# Side-chain changes in a minibinder against a Desulfobulbales alpha/beta hydrolase

The target was an alpha/beta hydrolase family protein from Desulfobulbales.

Target sequence: MKRLFLHGLDSSGFGTKGKFFAETYPDVLRPDFDGSLTERMERLRAIVADLQDLIIVGSSFGGLMATCLAVERPELVKRLILLAPALNFKEYQPPSTKLATQAILIIGHHDTVTPPDIVIPAAEDTFARLETVMVNDDHLLHESFRQLDWNTLLA

Starting binder sequence: MKMAERVKKHIEKGQELDTIAFLVMEYISEDLGDPAAVQKEIEKNPGSPRGKEAQKQLKELWDEAFKDFPELFEEFKEFVRENGFPIVFPGD

Here is the predicted structure of the unmutated complex.
Amino acid sequence: MKRLFLHGLDSSGFGTKGKFFAETYPDVLRPDFDGSLTERMERLRAIVADLQDLIIVGSSFGGLMATCLAVERPELVKRLILLAPALNFKEYQPPSTKLATQAILIIGHHDTVTPPDIVIPAAEDTFARLETVMVNDDHLLHESFRQLDWNTLLA
Amino acid sequence: MKMAERVKKHIEKGQELDTIAFLVMEYISEDLGDPAAVQKEIEKNPGSPRGKEAQKQLKELWDEAFKDFPELFEEFKEFVRENGFPIVFPGD
Repeated sequence: MKRLFLHGLDSSGFGTKGKFFAETYPDVLRPDFDGSLTERMERLRAIVADLQDLIIVGSSFGGLMATCLAVERPELVKRLILLAPALNFKEYQPPSTKLATQAILIIGHHDTVTPPDIVIPAAEDTFARLETVMVNDDHLLHESFRQLDWNTLLA
Repeated sequence: MKMAERVKKHIEKGQELDTIAFLVMEYISEDLGDPAAVQKEIEKNPGSPRGKEAQKQLKELWDEAFKDFPELFEEFKEFVRENGFPIVFPGD
């Protein structure tokens, strides 16, 4: 079982959330991504080519990447932890058949980058097994992120 | 400040306008605050310290990131307006 953290567009594996995993959950892989969704997905596919039973934490655009991977290769992904995922990205289309993949969605009530009123329905159209957690926070989840039960989420 | 440089790099790579809009909104969230709250502050209280700083940083972003791509900048503004993204263009 491998664990991945996928950062957002304006971040890296060494950003604030990546540093948290480096310090507290060093087994979580934190690759760097740059470029378009297409370029990022090409790199992600190469990284996971020989992996299985993935638990993936995706933040914002990284959450979109994680969702796209689960849609195209559901057999590789055991669980998604989606932090304010960019499922409102215009190119994102939910699959015609909902995924059986376990998904936990954490999203801020005050998020205007990935608004819950758009993102939650998109996630419901994507995942048959979805837990939605709305928190009193913004897009960065800066109040909530460190307080999540990561031992349980990553188990 | 790396925001303008990062946005410019995506423009030079020919990234889609949707990608650029999300990148800008993530940068606003990190540096200025929630994009809709920033938009509201500029619109309602442009003379406030927060409103002035936000307008300054956004204007610097636009001037630096799009200075070599004026036609794309007009397309980007139209795209933002058409899609209702909370992104402000000071000086327009």

None of these binders was made or assayed, so every structure and binding effect described here is a prediction.

## The binder's second helix and the loop before it

The first candidate combined G14N and T19Q, and computed binding went up. The binder's Thr19, in helix 2, had rested against target Leu9. The longer Gln19 hydrogen-bonded to the backbone of target Gly35 and Leu37 and lay against Ser36, Phe61 and Phe89. In the preceding binder loop, Asn14 reached target Ser36, whereas Gly14 had made no lasting contact.

These gains apparently outweighed the loss of binder Gln15's contacts with target Ser36 and binder Arg6's salt bridge to target Asp10. Neither change could be credited alone, and both were carried forward in the incumbent, the best design so far.

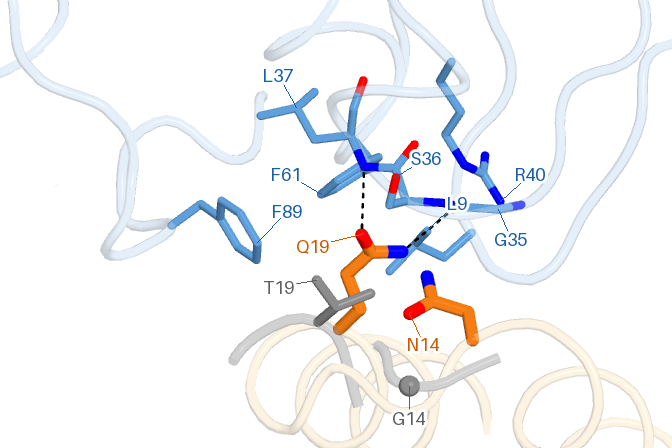
T19Q and G14N with target Leu9, Gly35, Ser36, Leu37, Phe61 and Phe89; old side chains are gray, new ones orange and target residues blue. Each close-up shows one of several predicted models, with close polar atoms joined by dashes; the text follows the consensus of the predictions, so the two can differ.

L23M left predicted affinity about the same. The binder's Leu23, one helical turn beyond Gln19, had touched target Leu9 and Asp10, while Met23 touched only Leu9. One medium-sized hydrophobic side chain seemed able to stand in for another, and the incumbent kept leucine.

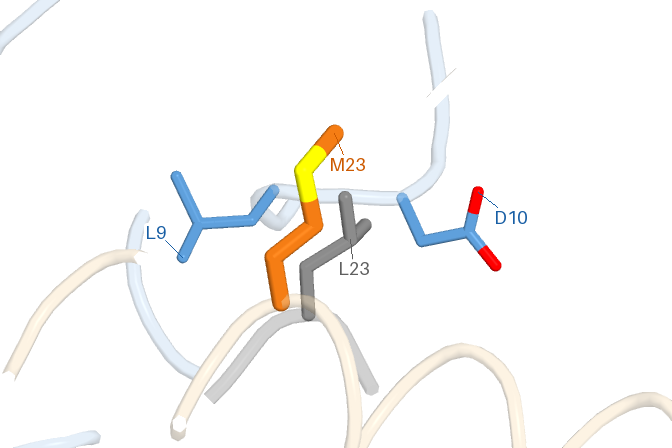
L23M beside target Leu9 and Asp10.

With D18L and E26R, both in helix 2, predicted affinity fell sharply. Binder Asp18 had contacted target Phe89 and hydrogen-bonded to the Lys90 backbone. Binder Glu26 had hydrogen-bonded to target Ser60 and the Asp10 backbone, despite lying near Asp10's negative charge. Arginine might seem a natural partner for that charge, but both changes removed hydrogen-bond acceptors. The candidate could not be placed reliably on the target, so the cause remained uncertain.

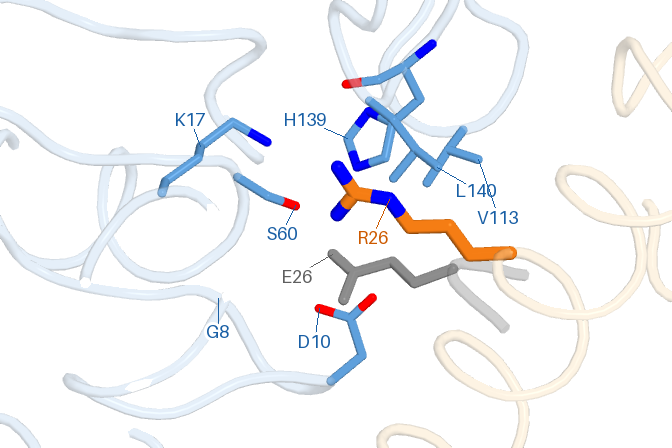
E26R, laid onto the earlier design's pose, with target Asp10, Lys17, Ser60 and His139.

The pair L23R and D34A was predicted to impair binding severely. It put a charge where binder Leu23 had met target Leu9 and Asp10. It also removed the carboxylate of binder Asp34, a loop residue that had hydrogen-bonded to both the backbone and side chain of target Thr112. Either could have been costly, but no trustworthy complex emerged to show the new contacts.

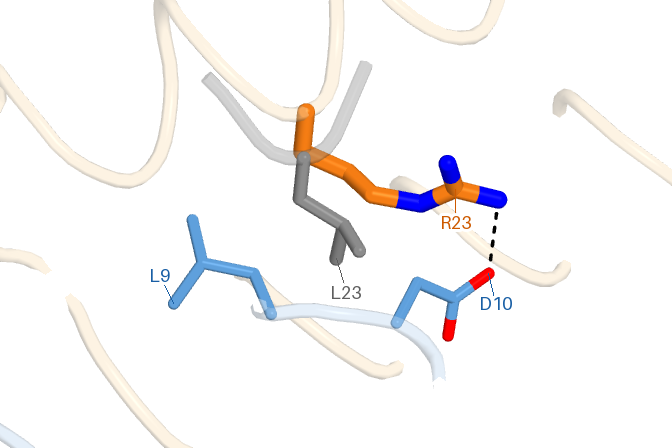
L23R beside target Leu9 and Asp10.

Y27E and S29F together sent computed binding far down. On helix 2, the binder's Tyr27 had lain against target Asp10, and its Ser29 against target Leu140. Glutamate may have repelled Asp10, and phenylalanine may have needed more room than serine left, though the binding geometry was too uncertain to confirm either.

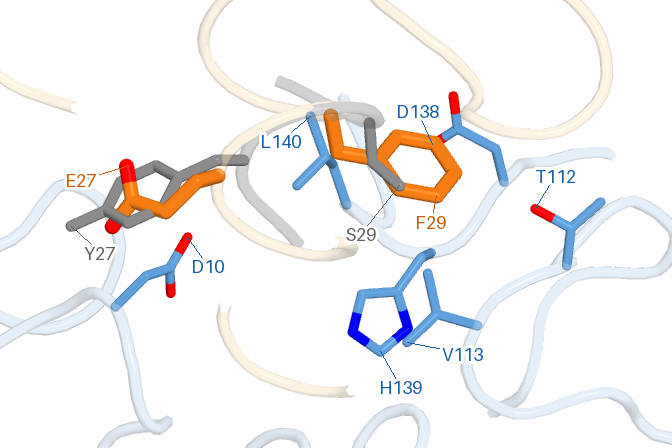
S29F and Y27E with target Asp10, Val113, His139 and Leu140.

F22W alone was predicted to weaken binding greatly. The binder's Phe22, also in helix 2, had nestled among target Ala86, Asn88, Phe89, Val113 and Thr114. With tryptophan there was no dependable placement, suggesting that the larger ring fitted this site poorly. The incumbent still carried only G14N and T19Q.

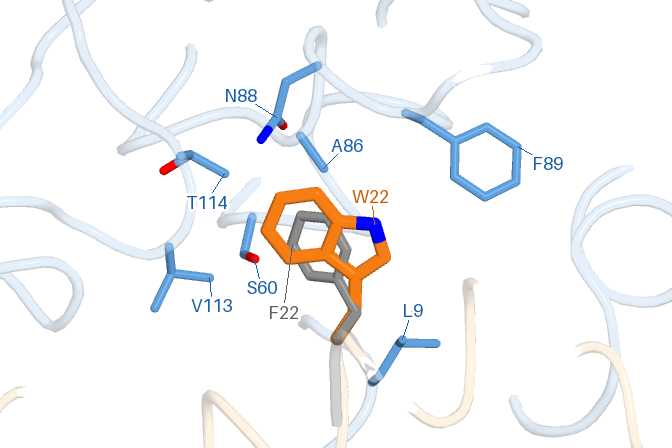
F22W among target Ala86, Asn88, Phe89, Val113 and Thr114.

## Around the target's Leu9 and Asp10

With Y27V, predicted affinity rose substantially. Binder Val27 touched target Asp10 just as tyrosine had, and binder Arg6 regained its salt bridge to that aspartate. The smaller side chain may have left room for the charges to pair, an example of how a change can matter through a neighbour. This candidate became the incumbent.

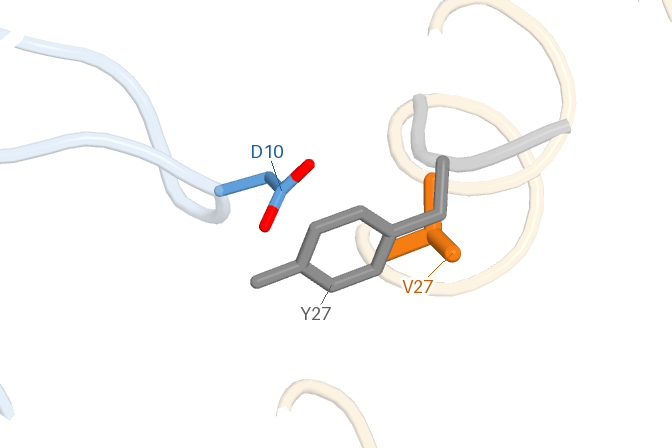
Y27V beside target Asp10.

Computed binding went down with L23F. Binder Phe23 kept leucine's contacts with target Leu9 and Asp10, and binder Glu26 gained one with Leu9. Farther away, binder Asp34 lost its hydrogen bond to the target Thr112 backbone. The rigid ring may have nudged the binder out of position, and the change was dropped.

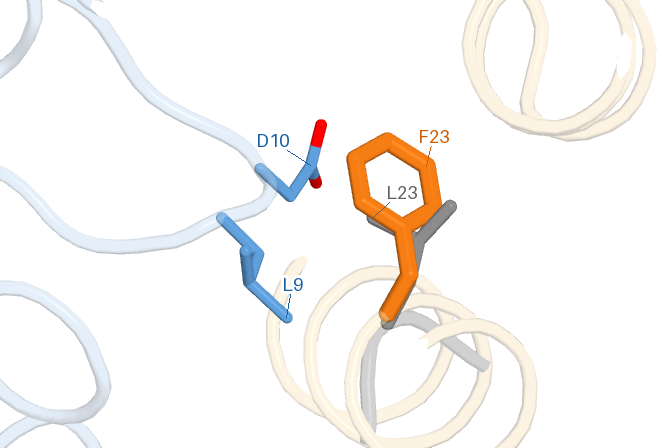
L23F beside target Leu9 and Asp10.

Combining L23I with S29L was predicted to weaken binding. Binder Ile23 kept target Leu9 but lost Asp10, while binder Leu29 reached target His139 as well as Leu140. Elsewhere, the binder's Glu26 and Asp34 lost hydrogen bonds to the backbones of target Leu9 and Thr112, respectively, and its Pro35 left target Val113. Those losses plausibly outweighed the added contact. Neither change was kept.

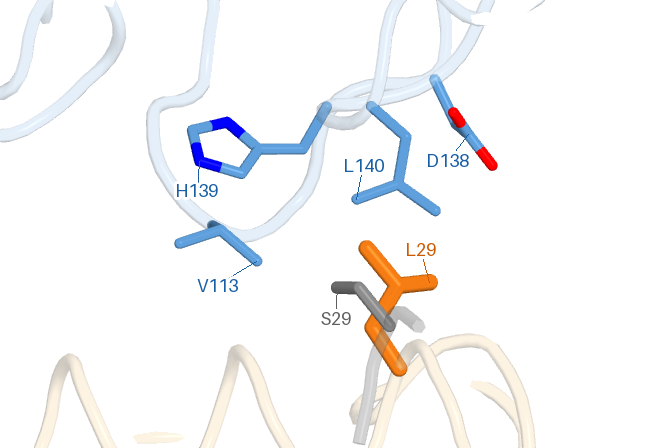
S29L with target Val113, Asp138, His139 and Leu140.

The next candidate carried R6E and Q19R, and predicted affinity fell steeply. Reversing the charge of binder Arg6, in helix 1, ended its salt bridge, leaving Glu6 only grazing target Asp10. Binder Arg19 still met target Leu9 and Phe89, but lost Phe61 and the hydrogen bonds to the Gly35 and Leu37 backbone. Glutamine's amide can both donate and accept hydrogen bonds, whereas arginine's side chain only donates. Binder Asn14 and Phe22 also lost contacts, and the incumbent stood.

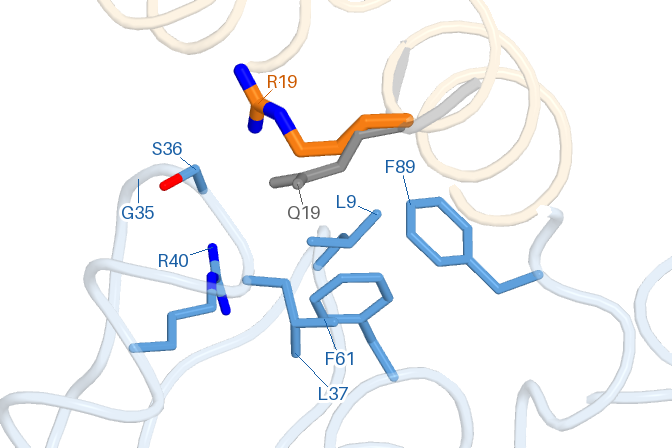
Q19R with target Leu9, Gly35, Leu37, Arg40, Phe61 and Phe89.

L23M paired with K44E was predicted to improve binding. Binder Met23 touched target Leu9 and Asp10, as leucine had, while position 44 in helix 3 made no persistent target contact with either side chain. Binder Glu26 traded its hydrogen bond to the target Leu9 backbone for one to His139. Methionine alone had made no difference in an earlier incumbent, so the gain could reflect the new background, the charge reversal or both. Both changes entered the incumbent.

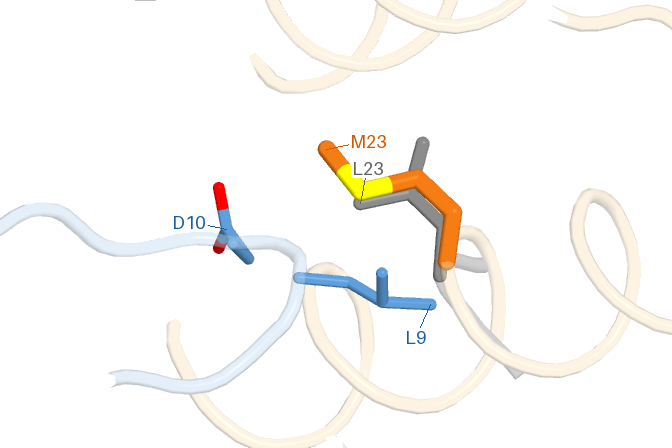
L23M with target Leu9 and Asp10.

## The binder's third helix and the target's Thr112

A36G was predicted to strengthen binding and was carried forward. Binder Gly36 kept alanine's backbone hydrogen bond to target Thr112 but gave up the packing against it, and binder Phe22 lost touch with target Val113. Glycine may have let the backbone settle more comfortably, but the contacts did not explain the gain.

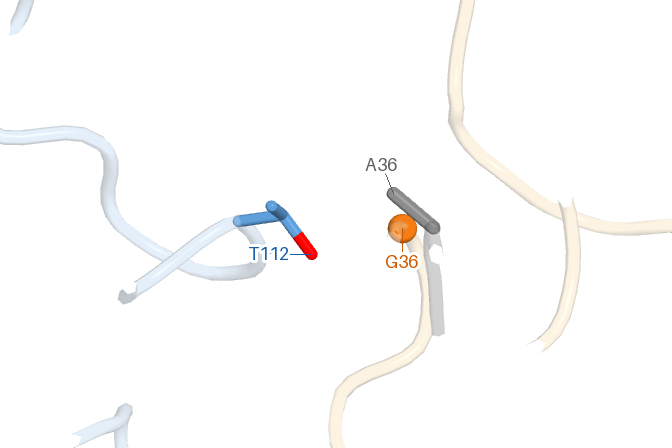
A36G beside target Thr112.

## The target-facing side of the second helix

When E16D and F22W were introduced together, computed binding went down. In the binder's loop, Glu16 had made no stable contact, and Asp16 merely brushed target Phe89. Binder Trp22 retained target Ala86, Asn88 and Phe89 and added Val113 and Thr114. Touching more of the target evidently did not ensure a better fit. The result agreed in direction with the earlier tryptophan candidate, although E16D may have contributed.

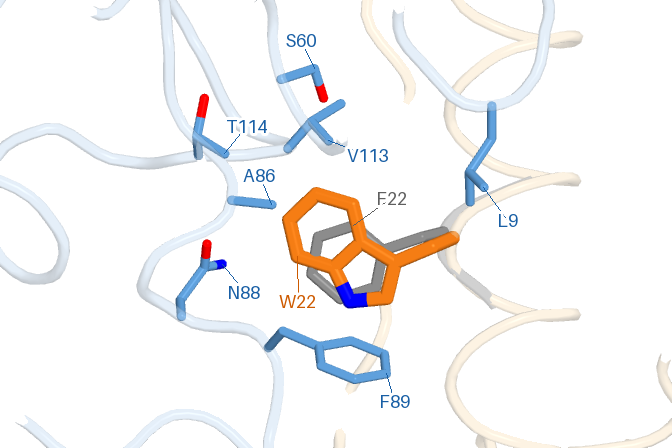
F22W with target Ala86, Asn88, Phe89, Val113 and Thr114.

Predicted affinity fell with V27R. Binder Arg27 kept valine's contact with target Asp10 and added a salt bridge. Binder Phe22 regained target Val113, while binder Glu26 exchanged its hydrogen bond to target His139 for bonds to the Leu9 and Asp10 backbone. With binder Arg6 already paired to Asp10, another long, charged side chain may have cost more in crowding and lost hydration than it returned. Valine stayed.

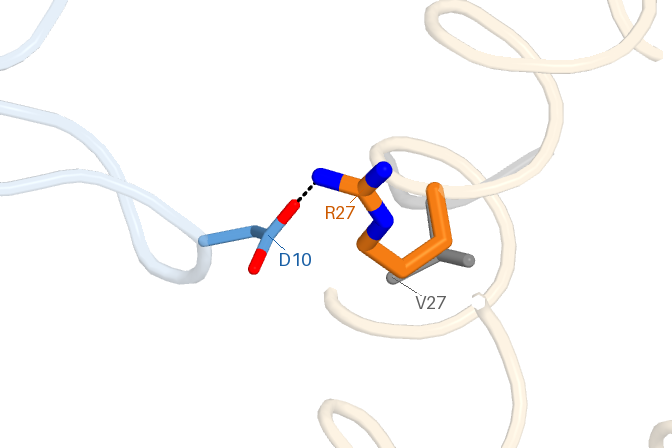
V27R beside target Asp10.

F22P was predicted to impair binding heavily. Binder Pro22 touched only target Leu9, abandoning the aromatic ring's contacts with Ala86, Asn88 and Phe89. Target Lys90 lost its hydrogen bond with binder Asp18 and its contact with binder Phe79, and binder Glu26 lost target His139. Proline lacks a backbone amide hydrogen, so it may also have distorted helix 2. The incumbent was unchanged.

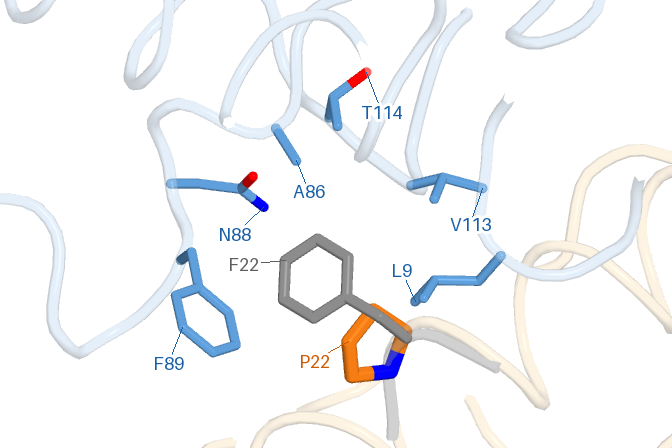
F22P with target Leu9, Ala86, Asn88 and Phe89.

## The whole interface

The best design carried G14N, T19Q, L23M, Y27V, A36G and K44E. Its interface was modelled with confidence, and its predicted binding was far stronger than that of the start.

Final binder sequence: MKMAERVKKHIEKNQELDQIAFMVMEVISEDLGDPGAVQKEIEENPGSPRGKEAQKQLKELWDEAFKDFPELFEEFKEFVRENGFPIVFPGD

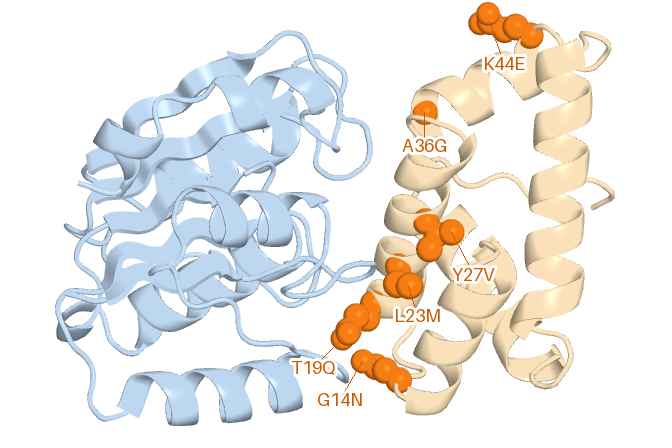
The final complex, with the target pale blue, the binder pale orange and side chains that differ from the start as orange spheres.

The predictions favored an interface carried by the binder's helix 2: Gln19 bonding to the target's Gly35 and Leu37 backbone, Phe22 against target Ala86, Asn88 and Phe89, and the acidic Asp18 and Glu26 making hydrogen bonds. On either side, binder Arg6 paired with target Asp10 and binder Asp34 held target Thr112. They also favored methionine or leucine at binder position 23, compact valine at 27 and glycine at 36.

They disfavored tryptophan or proline at binder position 22, phenylalanine at 23, and tyrosine or arginine at 27. Enlarging the binder's Ser29, or replacing its Arg6, Asp18, Gln19, Glu26 or Asp34, also looked best avoided, although that evidence came only from paired changes.